A phenylalanine on a strand, next to a helix bearing glycine, valine, alanine and leucine, marks the site on this target, a bacterial protein of the universal stress protein family. The binder is a nanobody. All structures and changes in binding here are computed, and none is confirmed by experiment.

Target sequence: MFERILYPTDFSDVSKKAMGYVKQLKDAGAKEVTVLHVIDERSLTGSVHEVFIDFMAVENELRKIADEECGKLVAQFLEKGLNAKFRIEKGIPFLEILKVSKEEKSSIIVIGSHGKSNIEEMLLGSVSEAVIRKADQPVLVVKR

Starting nanobody: EVQLVESGGGLVQAGGSLRLSCVASGIKSDMRFVAWYRQPPGNERDWVATIVGSITIAADSVKGRFTVSRDNAKNTLYLQMNSLEPEDTATYYCWDNSLDIWGQGTLVTVSS

In silico complex, binder last:
Amino acid sequence: MFERILYPTDFSDVSKKAMGYVKQLKDAGAKEVTVLHVIDERSLTGSVHEVFIDFMAVENELRKIADEECGKLVAQFLEKGLNAKFRIEKGIPFLEILKVSKEEKSSIIVIGSHGKSNIEEMLLGSVSEAVIRKADQPVLVVKR
Amino acid sequence: EVQLVESGGGLVQAGGSLRLSCVASGIKSDMRFVAWYRQPPGNERDWVATIVGSITIAADSVKGRFTVSRDNAKNTLYLQMNSLEPEDTATYYCWDNSLDIWGQGTLVTVSS
């Protein structure tokens, strides 16, 4: 039923809580997890000052950080007996989540209710809201 | 064209050792997330060991007996297999996460 999990993460505390539920889905028949991190392309073009900014160097640093963090998550899933891989994509987060979910033929998406940029008072982050509304498969939302 | 090529398999007696190699060619892969899997005769492919970043991890069934390592300069992934048992008989495959490809496999046969 939940054999193929897509686990998008921005490495926030809420998304790390979601990891615990991904692990528990192993007991419900999950076999594979794809860890997905999306580098928000809008943050790579968000500088507005006149100073030259090497956006390739910024992207490379973000990819290095994501690679290290995704590797830690993969190791934990492998220890739990879940086959695991990761993907690092660049784009608009909810669009990439939906795209990758189709490519990986995910049976469930597990996401946190909020991301790093969401304020404390919000009930649901914009990425999570868009994924819930537009995904074709079950979405398990893990609350703060 | 990108290929992963395994080598080093063969026939070995129980208690023996083998070292498998996997070389990536074609596209420059830094082998940041690479793994060994094995497929015993008539069974599904099972995970053996993984290197991801600086982390190495192995399945409980081979922990302490198998060691995975990587030579970045040679783009080569290794699997050192010690204290081999007949249950380790399988075709061993390497896999690269960024390329999402498998090698052709190398057969390991452990005789009792």

Numbering is sequential along each chain, with no antibody scheme. Every swap is in the binder and is made on the current lead, the best design so far.

## Design 1: I55K

Problem: Tell me whether the I55K variant gains or loses affinity for the target.

Solution: It gains predicted affinity and becomes the current lead. In CDR2, I55 rests against target K72 and A75, whereas lysine finds no lasting partner. The binder shifts: its F33, W47 and V52 gain contacts, while its R32 loses a salt bridge to target D67. The benefit may come from this repositioning.

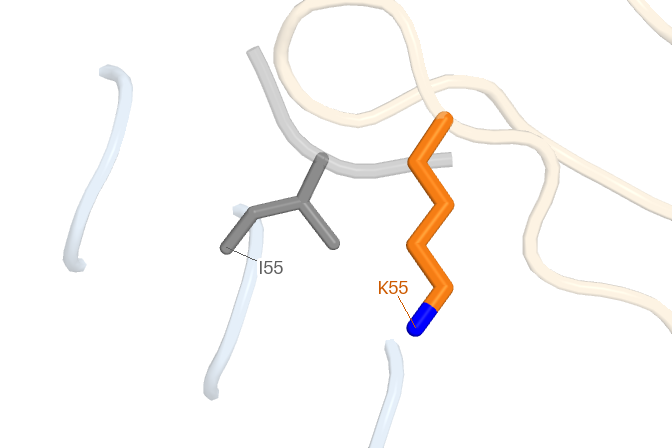
I55K, with the old side chain gray and the new orange; target residues, blue elsewhere, are too distant to appear. Only one of the repeated predictions is pictured each time, with dashes for its possible hydrogen bonds; the text follows the consensus of the predictions, so the two can differ.

## Design 2: F33L and V52I

Problem: Predict the outcome of F33L with V52I on complex formation.

Solution: Complex formation is predicted to be strongly disfavoured. In the current lead, F33 of CDR1 lies against target G71, V74 and F86, and V52 of CDR2 against target G71 and K72. The variant cannot be placed reliably, and this pair alone cannot show which swap is responsible.

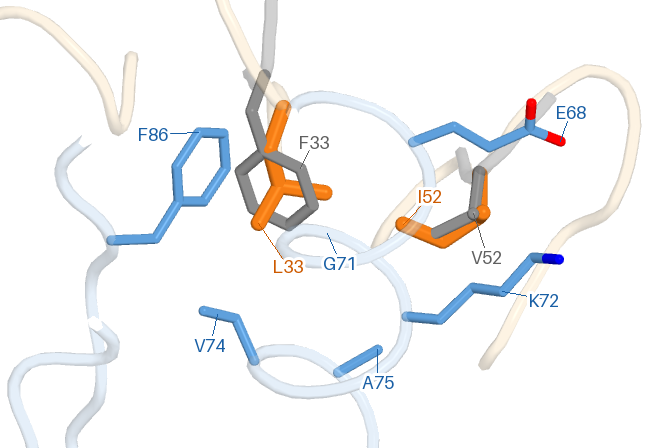
F33L and V52I with target G71, K72, V74 and F86.

## Design 3: V52I and I57Y

Problem: With V52I and I57Y, does the binder become less sticky toward the target?

Solution: Yes, it is predicted to be less sticky. In CDR2, I52 trades target K72 for V74, and Y57 keeps isoleucine's partners, target A75 and E79. The binder moves, regaining the bridge to target D67, but its W47 and K63 both lose target E79. Those losses may outweigh the gains.

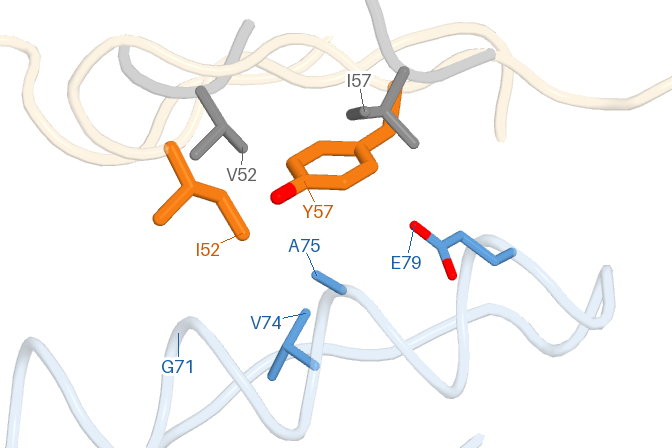
V52I and I57Y with target G71, V74, A75 and E79.

## Design 4: S98D

Problem: What happens to binding if we go with S98D?

Solution: Predicted binding is roughly unchanged, and the swap is not kept. Neither serine nor aspartate at this CDR3 position holds on to the target, which probably explains the indifference, although binder R32 recovers its bridge to target D67.

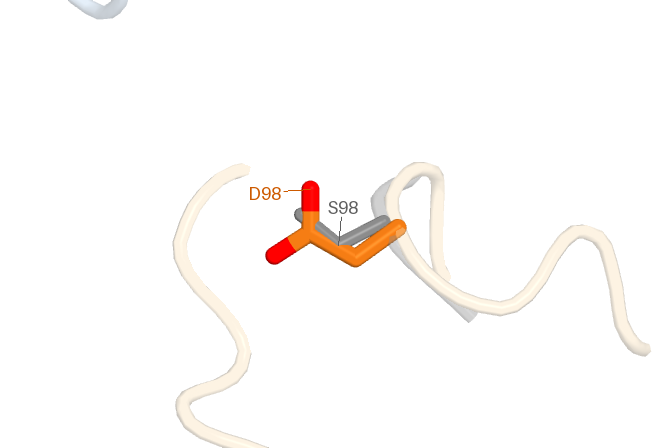
S98D, with no target residue near enough to draw.

## Design 5: F33Y and N97S

Problem: Can F33Y with N97S be regarded as beneficial for engaging the target?

Solution: No, the pair is predicted to be highly detrimental. N97 in CDR3 touches target K85 and F86 and hydrogen-bonds to the latter's backbone. Serine may be too short for that bond, but tyrosine also adds a hydroxyl to the binder ring facing target V74. With no dependable model of the complex, the blame stays undivided.

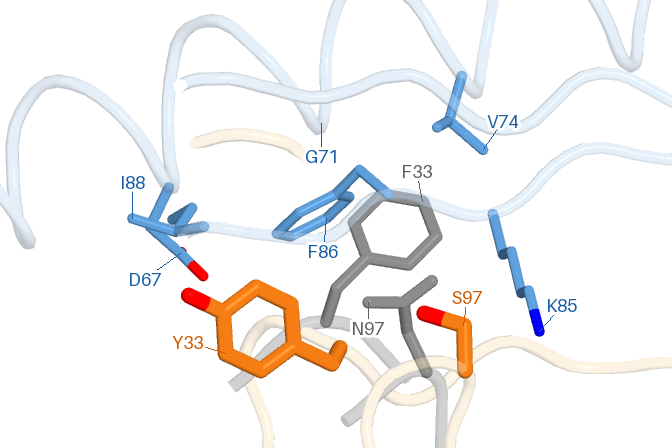
F33Y and N97S laid onto the earlier pose, near target G71, V74, K85 and F86.

## Design 6: V52I

Problem: Tell me whether V52I alone gains or loses affinity.

Solution: Neither; predicted affinity is about the same, and the current lead stands. Valine touches target G71 and K72, isoleucine only G71, and elsewhere a bridge to target D67 replaces one to E79. This tolerance points to F33L as the main trouble in design 2.

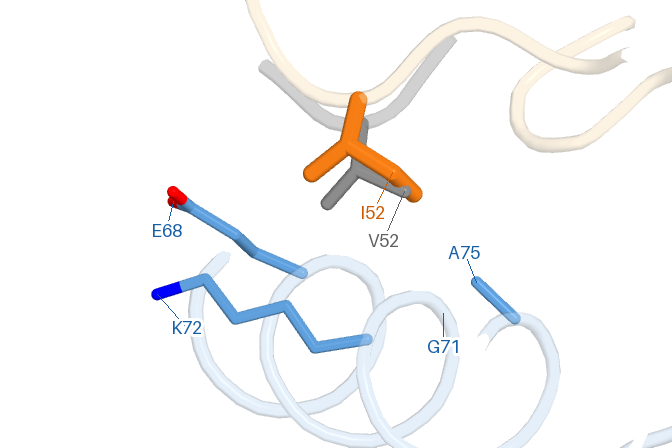
V52I with target E68, G71, K72 and A75.

## Design 7: N97E

Problem: Predict the outcome of N97E on complex formation.

Solution: It is predicted to be strongly disfavoured, and no trustworthy binding arrangement emerges. Asparagine's amide hydrogen-bonds to the backbone of target F86. Glutamate is longer, charged and unable to donate a hydrogen bond, so it probably fits this strand poorly.

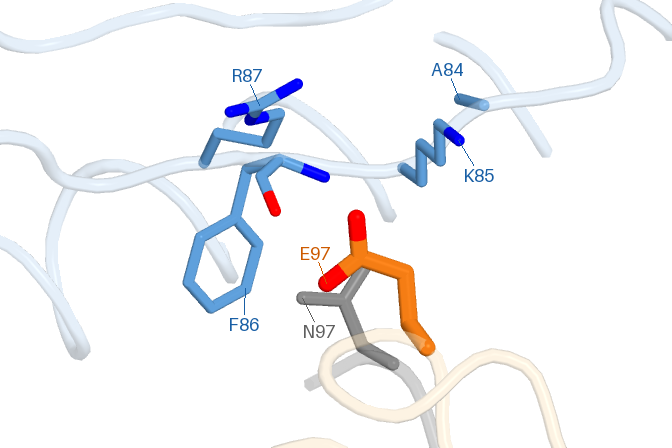
N97E laid onto the earlier pose, beside target A84, K85, F86 and R87.

## Design 8: F33Y

Problem: If you can, please tell me: does F33Y make the binder less sticky?

Solution: Yes, less sticky, according to the prediction. Tyrosine keeps the ring's contacts with target G71, V74 and F86 and adds a hydrogen bond to the G71 backbone. The bridge to target D67 returns and the one to E79 goes. The contacts do not readily explain the decline, though burying a hydroxyl can cost more than its bond repays.

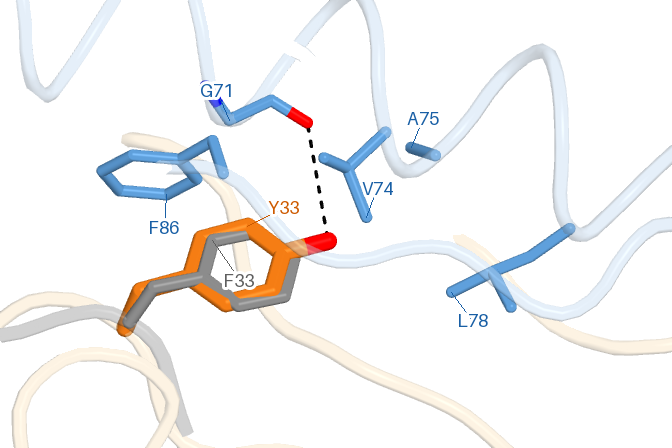
F33Y with target G71, V74, A75, L78 and F86.

## Design 9: T50K and D100K

Problem: What happens to binding if we go with T50K and D100K?

Solution: Predicted binding gets much weaker, and the binder's placement becomes uncertain. T50 in CDR2 only grazes target A75, as D100 in CDR3 does target K85. One lysine may crowd the helix and the other may repel target K85, but their effects cannot be separated.

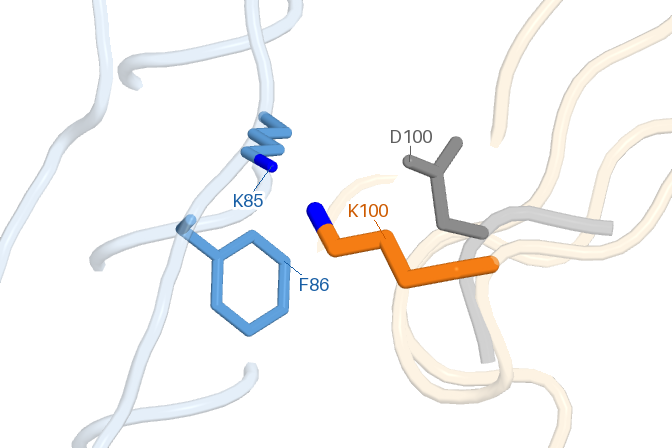
D100K laid onto the earlier pose, near target K85 and F86.

## Design 10: T50A

Problem: Can T50A be regarded as beneficial for engaging the target?

Solution: Yes, it is predicted to be beneficial, and it joins I55K in the current lead. Threonine skims target A75, and alanine only brushes target L78. However, the binder resettles: its F33 leaves target G71 and gains L78 and A84, and its R32 bridges to target D67 again. The smaller side chain plausibly lets the ring sit better between helix and strand.

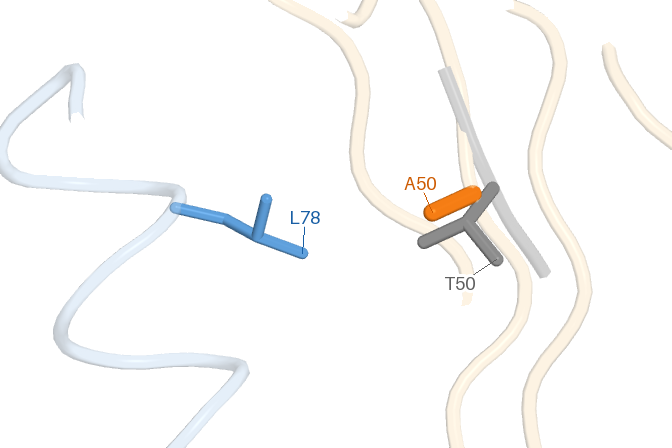
T50A beside target L78, with the old binder laid onto the new pose.

## Design 11: F33L

Problem: Tell me whether the F33L variant gains or loses affinity.

Solution: It loses a great deal of predicted affinity. Phenylalanine spans target V74, L78, A84, K85 and F86, while leucine reaches only V74 and F86. Hydrophobicity alone seems insufficient, as this patch appears to need a broad, flat ring to cover it.

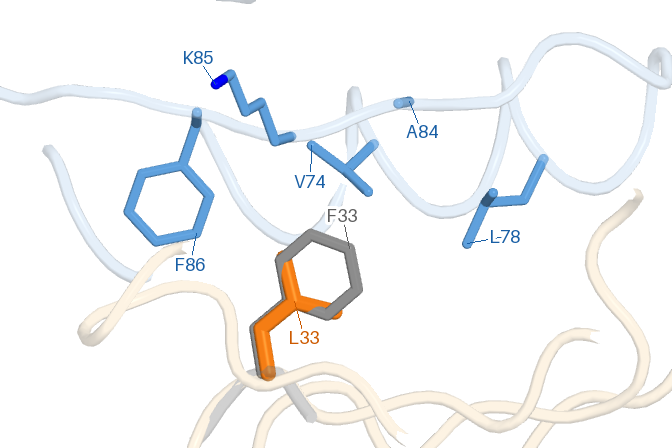
F33L with target V74, L78, A84, K85 and F86.

## Design 12: V52I and I57Y

Problem: Predict the outcome of V52I with I57Y on complex formation, now that the binder carries A50.

Solution: Complex formation is predicted to be favoured, and both swaps enter the current lead. Where valine meets only target G71, I52 also covers V74 and A75, a nonpolar stretch suited to its extra carbon. Binder Y57 keeps target A75 and exchanges L78 for E79. Neither swap earns sole credit, and since the same pair loses in design 3, its value appears to depend on T50A.

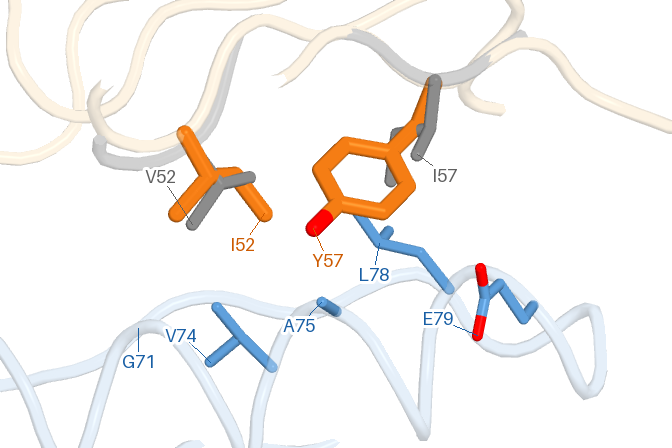
V52I and I57Y with target G71, V74, A75, L78 and E79.

## Design 13: I52P

Problem: With I52P, does the binder become less sticky toward the target?

Solution: Yes, it is expected to be less sticky. Proline keeps target G71 and A75 but meets K72 in place of V74. The binder shifts, its F33 losing target L78 and A84 and its R32 losing target D67. Proline's rigid ring may disturb how CDR2 seats on the helix.

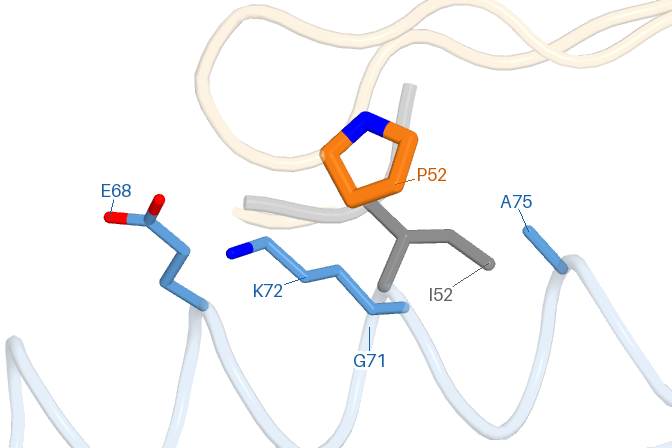
I52P with target E68, G71, K72 and A75, the old binder laid onto the new pose.

## Design 14: R32Y and N97W

Problem: What happens to binding if we go with R32Y and N97W?

Solution: Computed binding gets much weaker, with no convincing fit to the target. Tyrosine cannot reproduce the salt bridge from R32 in CDR1 to target D67, and tryptophan puts bulk where binder N97 bonds to the backbone of target F86. Either or both could be responsible.

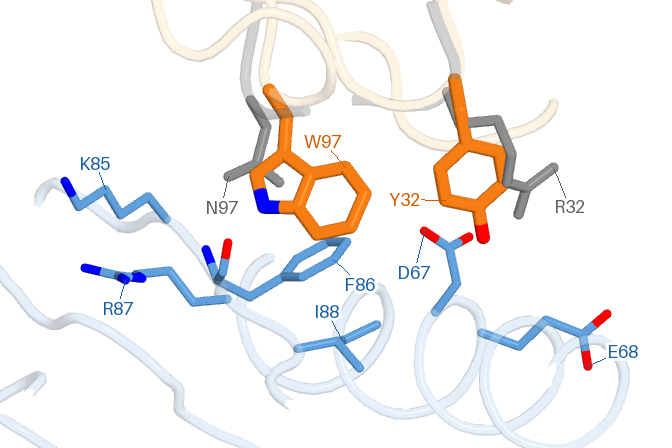
R32Y and N97W laid onto the earlier pose, near target D67, E68, K85 and F86.

## Design 15: F33I

Problem: Can F33I be regarded as beneficial for engaging the target?

Solution: No, it is predicted to be severely detrimental. The ring it removes lies against target V74, L78, A84 and F86. The new complex is too uncertain to read contacts from, but branched isoleucine, like leucine, probably cannot span that surface.

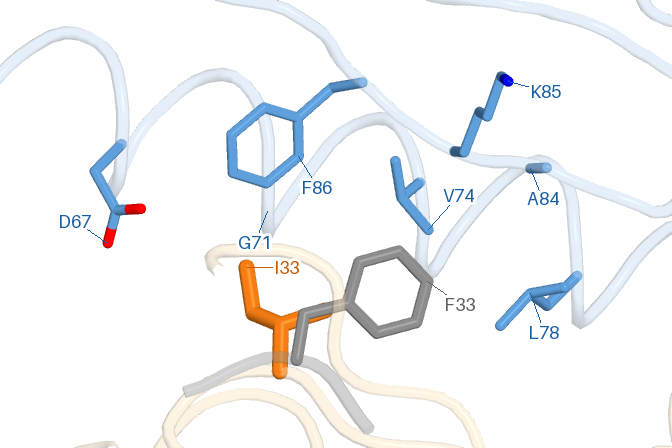
F33I with target V74, L78, A84 and F86.

## Design 16: A50G

Problem: Tell me whether the A50G variant gains or loses affinity.

Solution: Its predicted affinity falls sharply. Alanine's light touch on target L78 disappears, and binder F33 loses target A84. In the binder's framework, E44 gains target K31, but D46 and W47 lose hydrogen bonds to target N83 and the L78 backbone, respectively. The methyl group may act as a spacer, or glycine may loosen the chain.

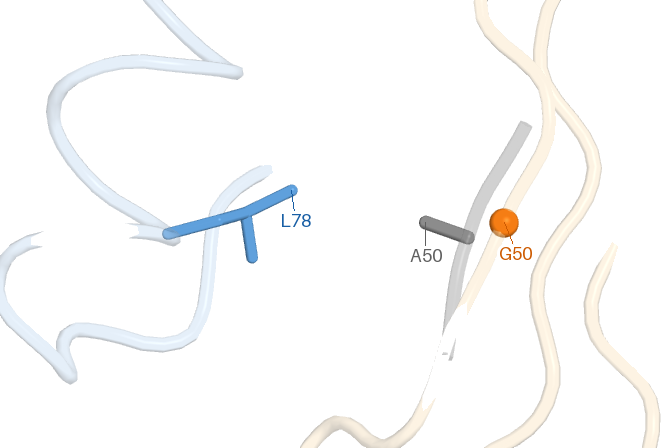
A50G beside target L78.

## Design 17: N97W and D100E

Problem: Predict the outcome of N97W with D100E on complex formation.

Solution: It is predicted to be strongly disfavoured, and the variant cannot be positioned with any certainty. In the current lead, N97 bonds to the backbone of target F86, and D100 forms a salt bridge with target K85. Glutamate preserves the charge, making tryptophan the likelier culprit, though neither swap is tested alone.

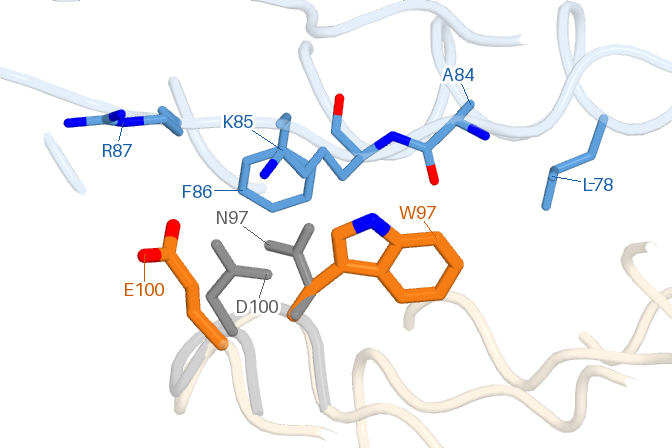
N97W and D100E laid onto the earlier pose, near target A84, K85, F86 and R87.

## Design 18: N97Q

Problem: Please tell me, does N97Q make the binder less sticky?

Solution: Yes, it is predicted to be far less sticky. Glutamine keeps the backbone bond to target F86 and also touches K85. Yet binder F33 loses target A84, and binder D46 and W47 lose their hydrogen bonds to target N83 and L78. Making the same bond with a longer side chain may push the neighbouring interface out of register.

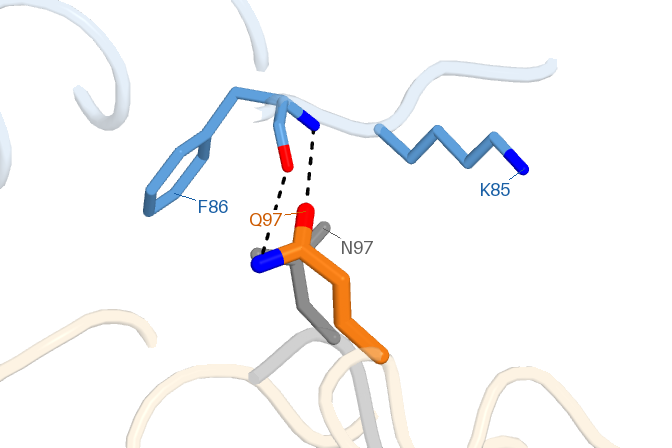
N97Q with target K85 and F86.

## What the target wants

The best overall is design 12, which carries T50A, V52I, I55K and I57Y. Its interface is modelled with confidence, and it is predicted to bind far better than the starting nanobody.

Final sequence: EVQLVESGGGLVQAGGSLRLSCVASGIKSDMRFVAWYRQPPGNERDWVAAIIGSKTYAADSVKGRFTVSRDNAKNTLYLQMNSLEPEDTATYYCWDNSLDIWGQGTLVTVSS

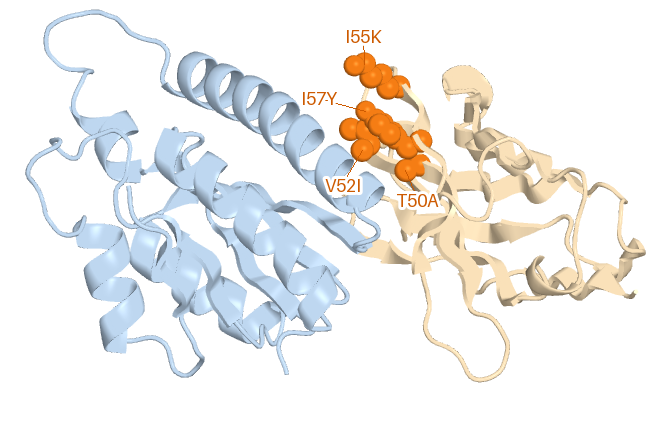
The whole final complex, with the target pale blue, the binder pale orange and side chains that differ from the start as orange spheres.

The predictions favour phenylalanine at binder position 33, covering target V74, L78, A84 and F86, and asparagine at 97, bonding to the backbone of target F86. Along the helix they favour alanine at binder position 50 and, once it is present, isoleucine at 52 together with tyrosine at 57. Lysine is preferred to isoleucine at 55, apparently indirectly.

Around this core, binder R32, E44 and D100 pair with target D67, K31 and K85, respectively, and binder W95 leans on target K85. Framework residues Y37, R45, D46 and W47 of the binder gather around target N83. No single swap tests any of these contacts directly.

The predictions argue against leucine, isoleucine or tyrosine at binder position 33, longer side chains at 97, glycine at 50 and proline at 52. On this surface, even a swap that keeps or adds a hydrogen bond can weaken predicted binding, so each is best judged by the fit of the whole interface.